Mutating a minibinder against a CENP-V/GFA domain-containing protein

The target is a CENP-V/GFA domain-containing protein: MTNTTSQKASCLCGSVTINASNLDHRVAACHCAMCRKWGGGPLLAVECSNVVEFEGKENITIYESSAWAERGFCSQCGTHLFYRLKQGYQYFIPVGLFSDVDNLVFVKQIFTDEKPAYYCFANETENLTAEEVYAEYTEITQS

The starting binder is: QKMLSAKEASKRMIEMLKKTTKGEPHPSPLFYLIRDLKNAKNPEKFIRRVKRVLRRRIKSPKVDRAAKILMRVMLKALN

Here is the predicted structure of the unmutated complex.
């Protein structure tokens, strides 16, 4: 697999289109309480840290979910479009919005200490608790 | 890069910590903590100012479990 083409995603009604360059094909699931409340289950998303372009921006409602991040959804149909960092706009887009992406691989689960017991994924993944997610960056700060 | 007094360097971080009630699924708050610390002319004073807020927020019933974990990791990073 060598293709680095721009990828398109859309909301249910088509009012918003997302054009993501250089999409990270590694899928991660977040089990945190906020993600589960937002979408009714864990958020399975791909990271887009490069240019993300939107068509139909007027149909995007932004919710400031924390001091650090925002969540966007379509004002017409309610489709959840992204979680993004407020500083430097790094995007995490629900993977299901992309209909024609091959070679997606489910590799990671985070906030596993907040995962409810009524579901499990069978995939072999790297699994991190909330503390383990945060601790990775502590090692960076101590070098 | 401009070097700032400890008060100036910590102001934004302290404001954001005081608003934080829920965990953040991305560790970006730790990156911003280190950036702000590096901008401080007096790192020891910056650390004392931020640690005081962190210790207070960790005790708050308004702050959820994941946010308390983040704040405890931030405390450790400042040691």
């Amino acid at each position: 697999m060598t293709n680095t083409t721009s990828q398109k995603a859309s909301c249910l009604c088509g009012s918003v289109t997302i054009n993501a360059s250089n999409l990270d094909h590694r899928v991660a699931a977040c089990h945190c309480a906020m993600c589960r409340k937002w979408g009714g289950g864990p958020l399975l998303a791909v990271e887009c840290s490069n240019v993300v372009e939107f068509e139909g921006k007027e149909n995007i409602t932004i919710y400031e979910s924390s001091a650090w991040a925002e969540r966007g959804f379509c004002s017409q149909c309610g489709t959840h479009l992204f979680y993004r960092l407020k500083q430097g706009y790094q995007y995490f887009i629900p993977v299901g919005l992309f209909s024609d992406v091959d070679n997606l691989v489910f590799v990671k689960q985070i906030f596993t200490d907040e995962k409810p017991a009524y579901y499990c994924f069978a995939n072999e993944t790297e699994n991190l608790t909330a503390e383990e997610v945060y601790a990775e960056y502590t090692e960076i700060t101590q070098s | 890069q401009k070097m700032l007094s400890a008060k100036e360097a910590s102001k934004r971080m302290i404001e954001m910590l005081k608003k934080t009630t829920k965990g953040e699924p991305h560790p970006s708050p730790l990156f911003y903590l280190i950036r702000d610390l590096k901008n401080a002319k007096n790192p020891e004073k910056f650390i004392r100012r931020v640690k005081r807020v962190l210790r207070r927020r960790i005790k708050s019933p308004k702050v959820d479990r994941a946010a308390k974990i983040l704040m405890r990791v931030m405390l450790k990073a400042l040691n």

Every structure and binding outcome here is a computed prediction, not a measurement.

Candidate 1. E24F+S28P+L30M, applied to the starting binder, yields a far looser predicted binder. In the starting design, loop residue E24 hydrogen-bonds to the target's S66 and Y83 and rests against its W68. In helix 2, S28 touches target L85, and L30 meets target Y134 and Y137. The variant cannot be placed reliably on the target, and no single mutation can be blamed. The starting binder remains the template, the best design so far on which each candidate is built.

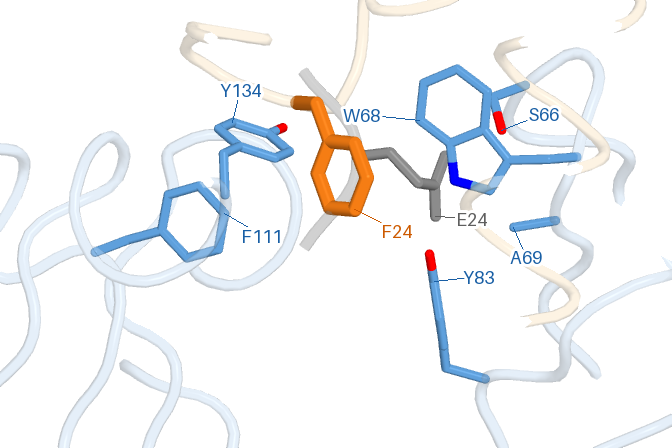
E24F near target S66, W68, Y83 and Y134, with the old side chain gray, the new one orange and the target's residues blue. Each close-up shows one of several predicted models, with close polar atoms joined by dashes; only those that persist from model to model count as bonds in the text.

Candidate 2. E24D is predicted to render the binder far less potent at binding. Aspartate keeps the charge but is one methylene shorter, so it may struggle to reach target S66 and Y83. With no trustworthy model of the new complex, the size of the loss is unexplained.

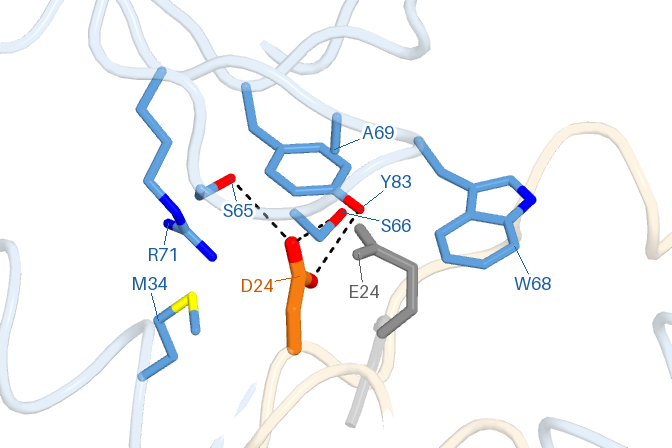
E24D among target S65, S66, W68, R71 and Y83.

Candidate 3. The S28E variant's predicted engagement with the target intensifies. Serine touches only target L85, while the longer glutamate also reaches W68. Binder E24 gains hydrogen bonds to target S65 and the S66 backbone, plus contact with M34, although it stops packing against Y83. Binder M13 and T20 lose interactions with target W68. The benefit may come from this wider resettling as much as from the new side chain. S28E joins the template.

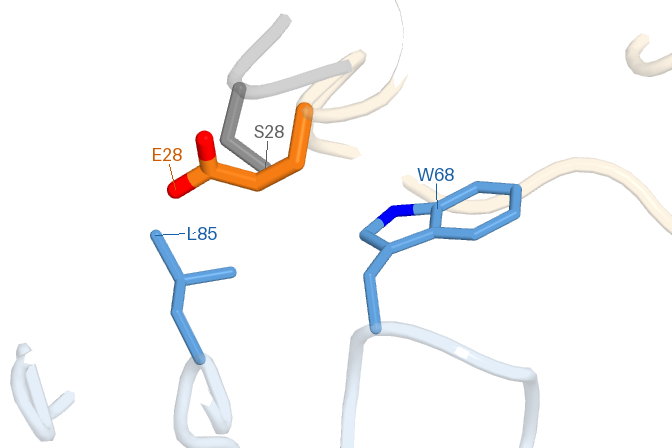
S28E beside target W68 and L85.

Candidate 4. I69F yields a much looser binder in the prediction. On helix 4, I69 nestles against the target's helical residues A130, E131 and Y134. The variant has no dependable bound arrangement, but a plausible inference is that a broad, rigid ring fits poorly where a branched aliphatic group sits comfortably.

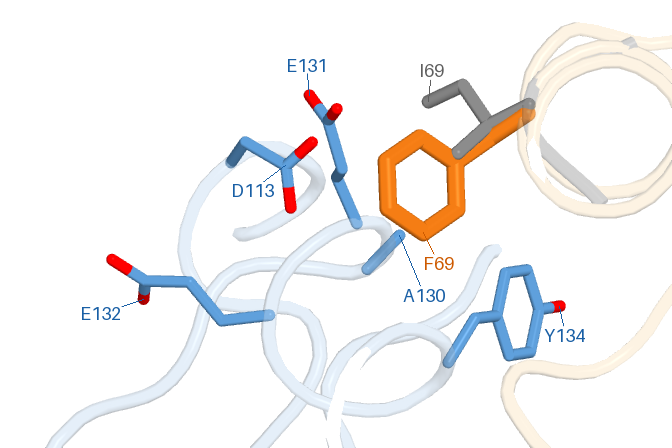
I69F laid onto the template's pose, near target D113, A130, E131 and Y134.

Candidate 5. R65Q is expected to render the binder less potent. Arginine reaches from helix 4 to form salt bridges with target D113 and E114, whereas neutral glutamine holds no lasting contact. Binder L30 gains contact with target Y134, but this apparently cannot make up for removing a positive charge from beside an acidic patch.

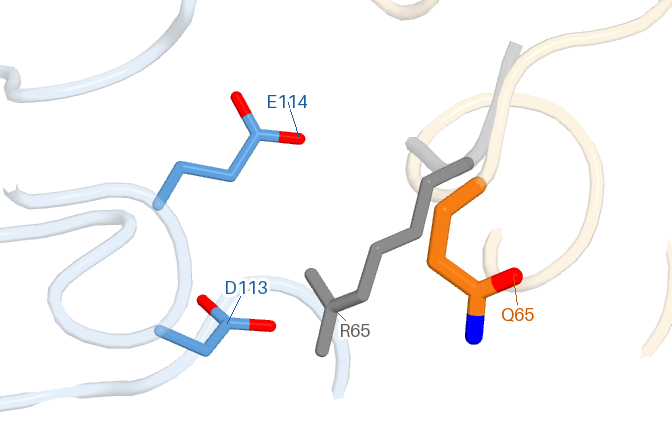
R65Q opposite target D113 and E114.

Candidate 6. The F31Y variant's modelled engagement fades sharply. F31, on helix 2, lies against target Y137 and I140. Tyrosine adds only a hydroxyl, which can be costly to bury without a hydrogen-bond partner. That explanation is tentative, because the variant's position on the target is uncertain.

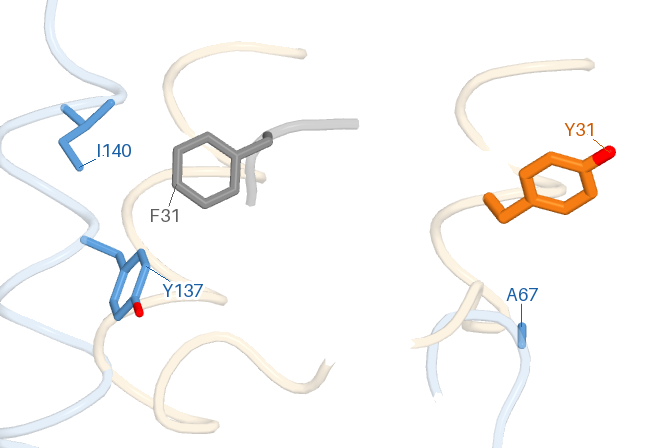
F31Y laid onto the template's pose, with target A67, Y137 and I140.

Candidate 7. P27M yields a far looser predicted binder. P27 sits in the loop just before helix 2 and contacts target Y134 and Y137; no reliable complex emerges with methionine. Proline both restrains the backbone and offers a compact ring to aromatic neighbours, and a flexible chain probably sacrifices both advantages.

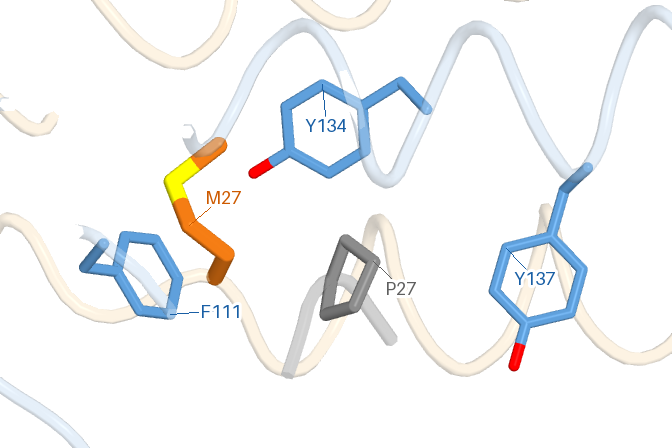
P27M near target F111, Y134 and Y137.

Candidate 8. K19T renders the binder far more potent at binding, according to the prediction. This helix 1 lysine has no stable partner on the target, and threonine only grazes target A67, so direct contact explains little. The effect may pass through the nearby loop: binder P25 gains a backbone hydrogen bond to target Y83 and contact with I110, while binder E24 trades some interactions with target S65 and S66 for packing against Y83. K19T is carried forward.

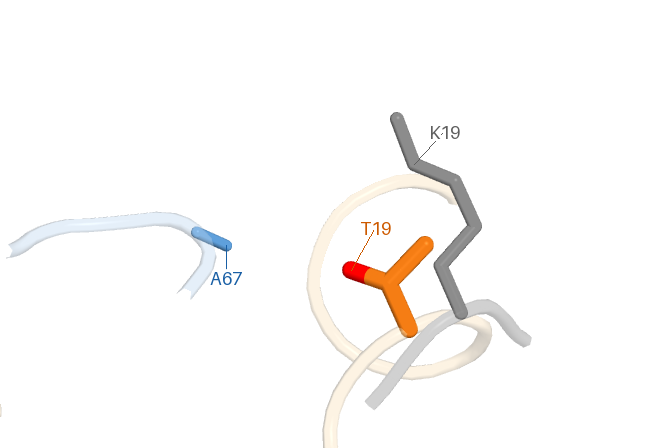
K19T beside target A67.

Candidate 9. The K38L variant's predicted engagement remains about steady. On helix 2, lysine makes no persistent contact and leucine merely brushes target T141. The position seems too peripheral for added hydrophobicity to matter, and the template keeps K38.

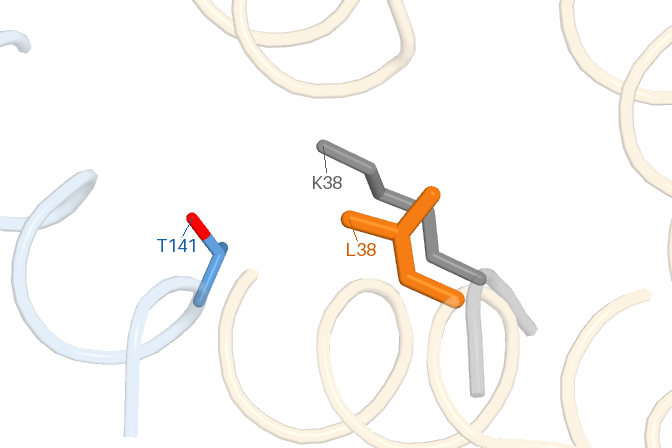
K38L near target T141.

Candidate 10. A77V, applied to the template, yields a looser predicted binder. This helix 4 alanine skims target T138 and T141, and valine makes fuller contact with T138. Meanwhile binder E24 regains bonds to target S65 and S66, but both E24 and P25 lose hydrogen bonds to target Y83, and P25 leaves target I110. Extra bulk at one edge may therefore unsettle the loop elsewhere.

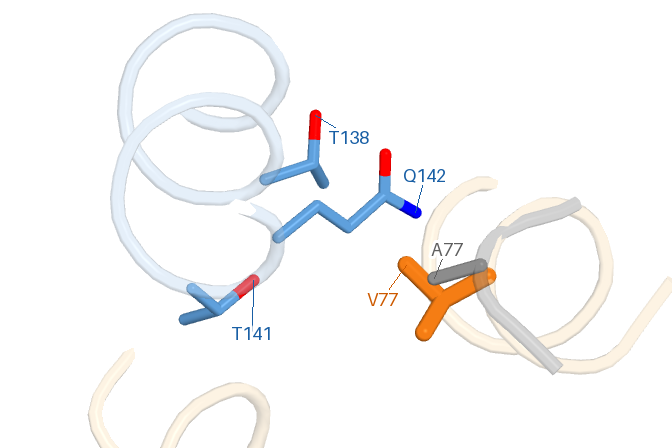
A77V with target T138, T141 and Q142.

Candidate 11. P29A is predicted to render the binder much less potent. P29 lies near the start of helix 2, against target W68. The variant gives no credible bound structure, so it is unclear whether this template misses the contact, proline's backbone restraint or something else.

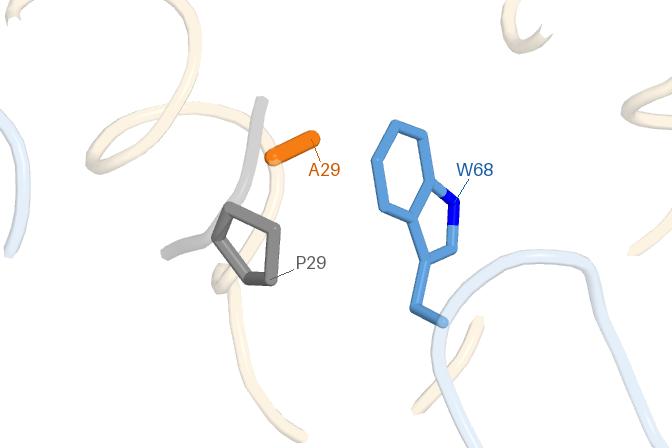
P29A beside target W68.

Candidate 12. The R12E+P29A+S60D variant's computed engagement intensifies. Position 29 gives up target W68 and just brushes Q87. Position 12, on helix 1, goes from no stable contact to a glancing one with target Q87, and loop position 60 has no regular partner before or after. Binder E24 gains hydrogen bonds to target S65 and the S66 backbone while losing one to Y83. These contacts do not explain the gain, and no mutation can claim it alone. Comparison with candidate 11 shows that a mutation harmful by itself can belong to a favourable combination. All three enter the template.

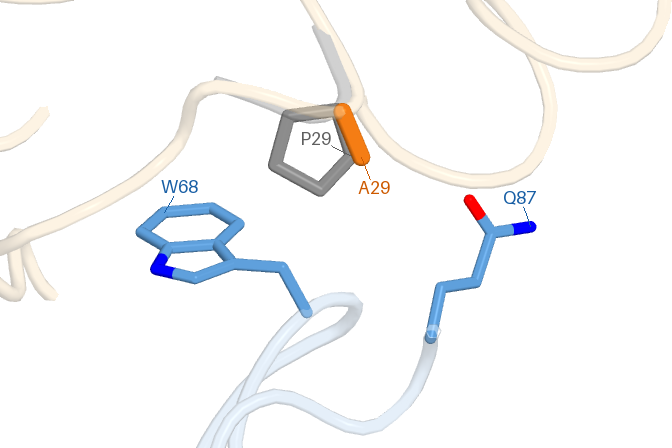
P29A with target W68 and Q87.

Candidate 13. E24N yields a looser binder in the model. In this template, E24 hydrogen-bonds to target S65 and S66, forms a salt bridge with R71 and lies against M34, W68 and Y83. Asparagine retains some packing and hydrogen-bonds to R71, but loses the salt bridge and the bonds to both serines, suggesting that length and charge each contribute. Binder D64 also comes close to the like-charged target E114.

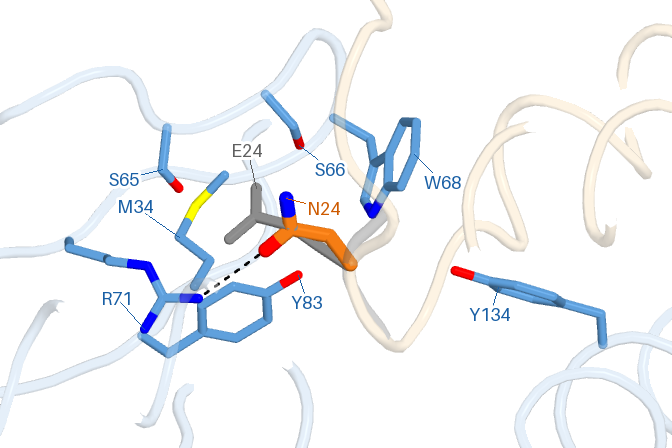
E24N among target M34, S65, S66, W68, R71 and Y83.

Candidate 14. E28Y+F31M+A77L is expected to render the binder far less potent. Y28 keeps contact with target Y137 and adds L85 and I140. M31 retains target Y137, I140 and T141 but loses T138, which binder L77 now contacts. The packing looks ample and does not account for so large a loss. Other mutations at positions 31 and 77 also fare poorly, which makes them suspects, but this combination isolates neither.

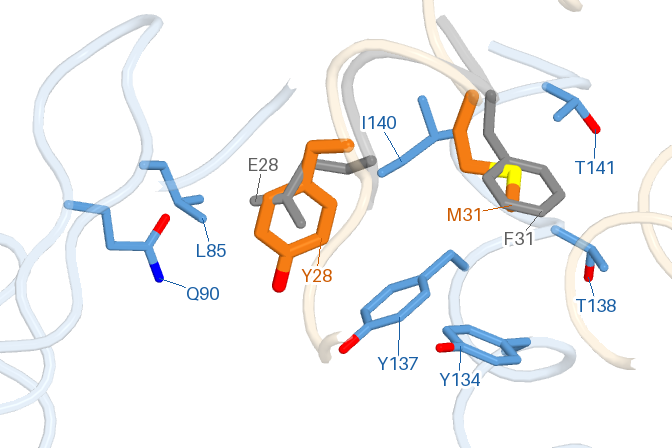
F31M and E28Y with target L85, Y137, T138, I140 and T141.

Candidate 15. The P27L variant's predicted engagement fades greatly. Proline now touches three target aromatics, W68, Y134 and Y137, while leucine scarcely reaches Y134. Binder E24 also loses hydrogen bonds to target S65 and the S66 backbone. Together with P27M, this suggests that hydrophobicity cannot substitute for proline's shape.

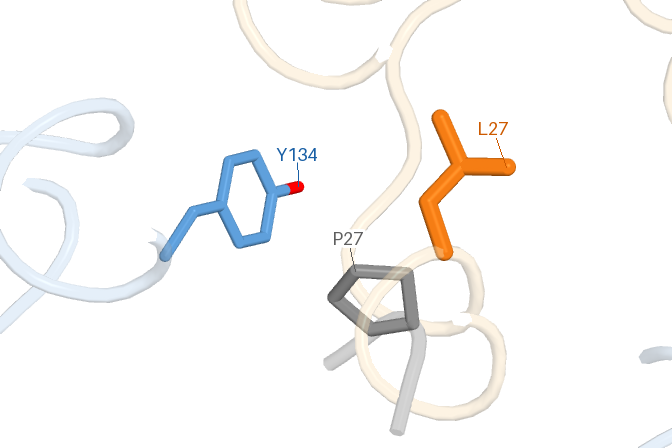
P27L near target Y134, with the old binder laid onto the new pose.

Candidate 16. E24V yields a looser predicted binder. Valine still meets target M34 and W68, and its backbone keeps a hydrogen bond to target Y134. Its hydrocarbon side chain cannot reproduce glutamate's bonds to target S65, S66 and R71, which probably explains the decline.

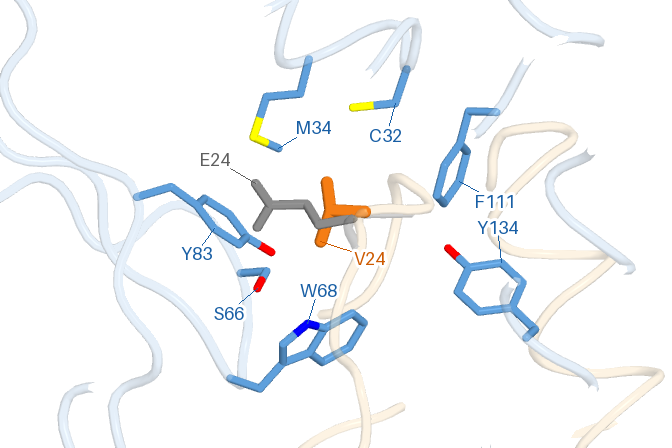
E24V among target M34, S66, W68, Y83 and Y134.

Candidate 17. I69N renders the binder far less potent in the prediction. Isoleucine rests on target A130 and E131, whereas polar asparagine finds no lasting contact. The binder's loop also loses ground, with P25 leaving target I110. Read alongside I69F, this suggests a site sensitive to both shape and nonpolar character.

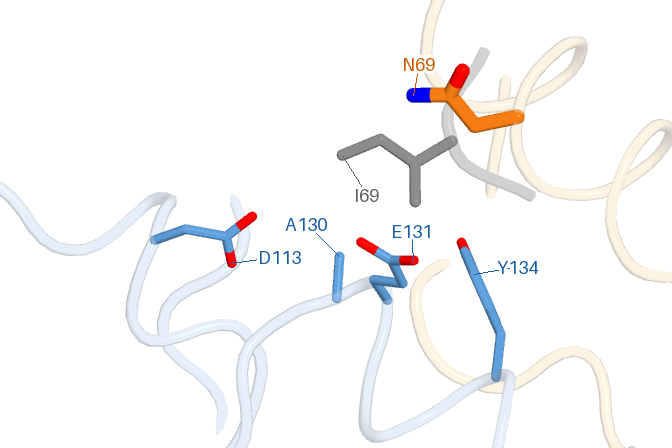
I69N near target D113, A130, E131 and Y134.

Candidate 18. The E24G+E28S+A66S variant's predicted engagement remains roughly steady. Glycine loses all of E24's side-chain interactions and keeps only the backbone hydrogen bond to target Y134. S28 touches target Y137 as glutamate does. On helix 4, binder S66 preserves alanine's contact with target F111 and adds a hydrogen bond to target E114. That bond, or glycine's backbone freedom, may offset the loss, but the contributions cannot be separated. The template is unchanged.

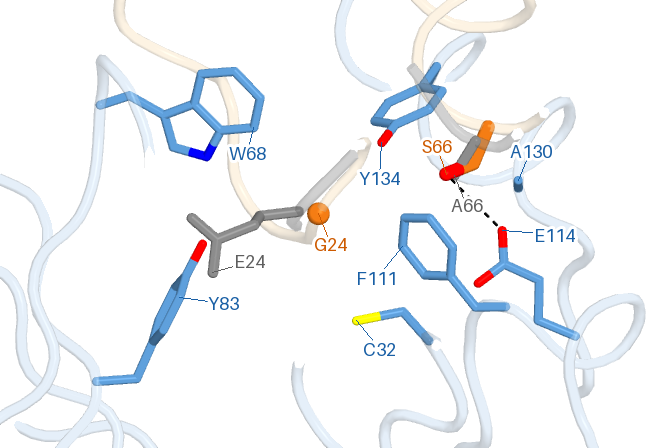
E24G and A66S with target W68, Y83, F111, E114 and Y134.

The best design overall is candidate 12. It carries R12E+K19T+S28E+P29A+S60D, has a confidently modelled interface and is predicted to bind far better than the starting binder.

Its sequence is: QKMLSAKEASKEMIEMLKTTTKGEPHPEALFYLIRDLKNAKNPEKFIRRVKRVLRRRIKDPKVDRAAKILMRVMLKALN

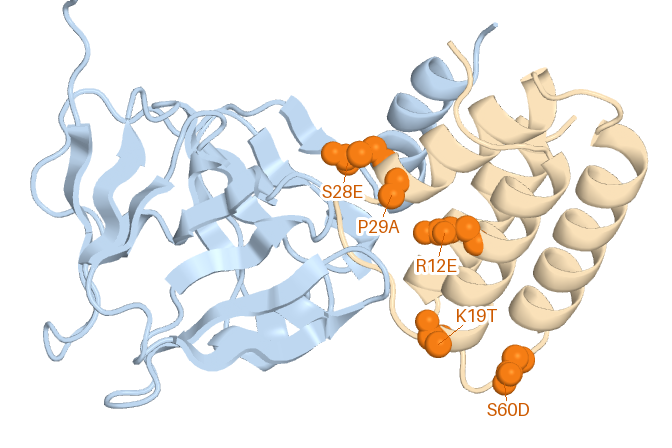
The whole final complex, with the target pale blue, the binder pale orange and the side chains that differ from the start as orange spheres.

The predictions favour a binder whose loop at positions 24 to 27 fits among the target's W68, Y83, Y134 and Y137. Position 27 does best as proline, and both methionine and leucine are costly. Position 24 favours glutamate, which reaches target S65, S66 and R71. Aspartate, asparagine and valine each do worse, although glycine is tolerated in one combination.

On the helices, the predictions favour phenylalanine at 31 against target Y137 and I140, positively charged arginine at 65 beside target D113, and aliphatic isoleucine at 69 against target A130 and E131. They argue against a hydroxyl at 31, loss of charge at 65, an aromatic or polar group at 69 and added bulk at 77. Threonine at 19, glutamate at 28 and the combination R12E+P29A+S60D are also favoured, though P29A alone is not. Each of those gains comes with rearranged loop contacts, so a mutation is best judged by how the whole interface responds.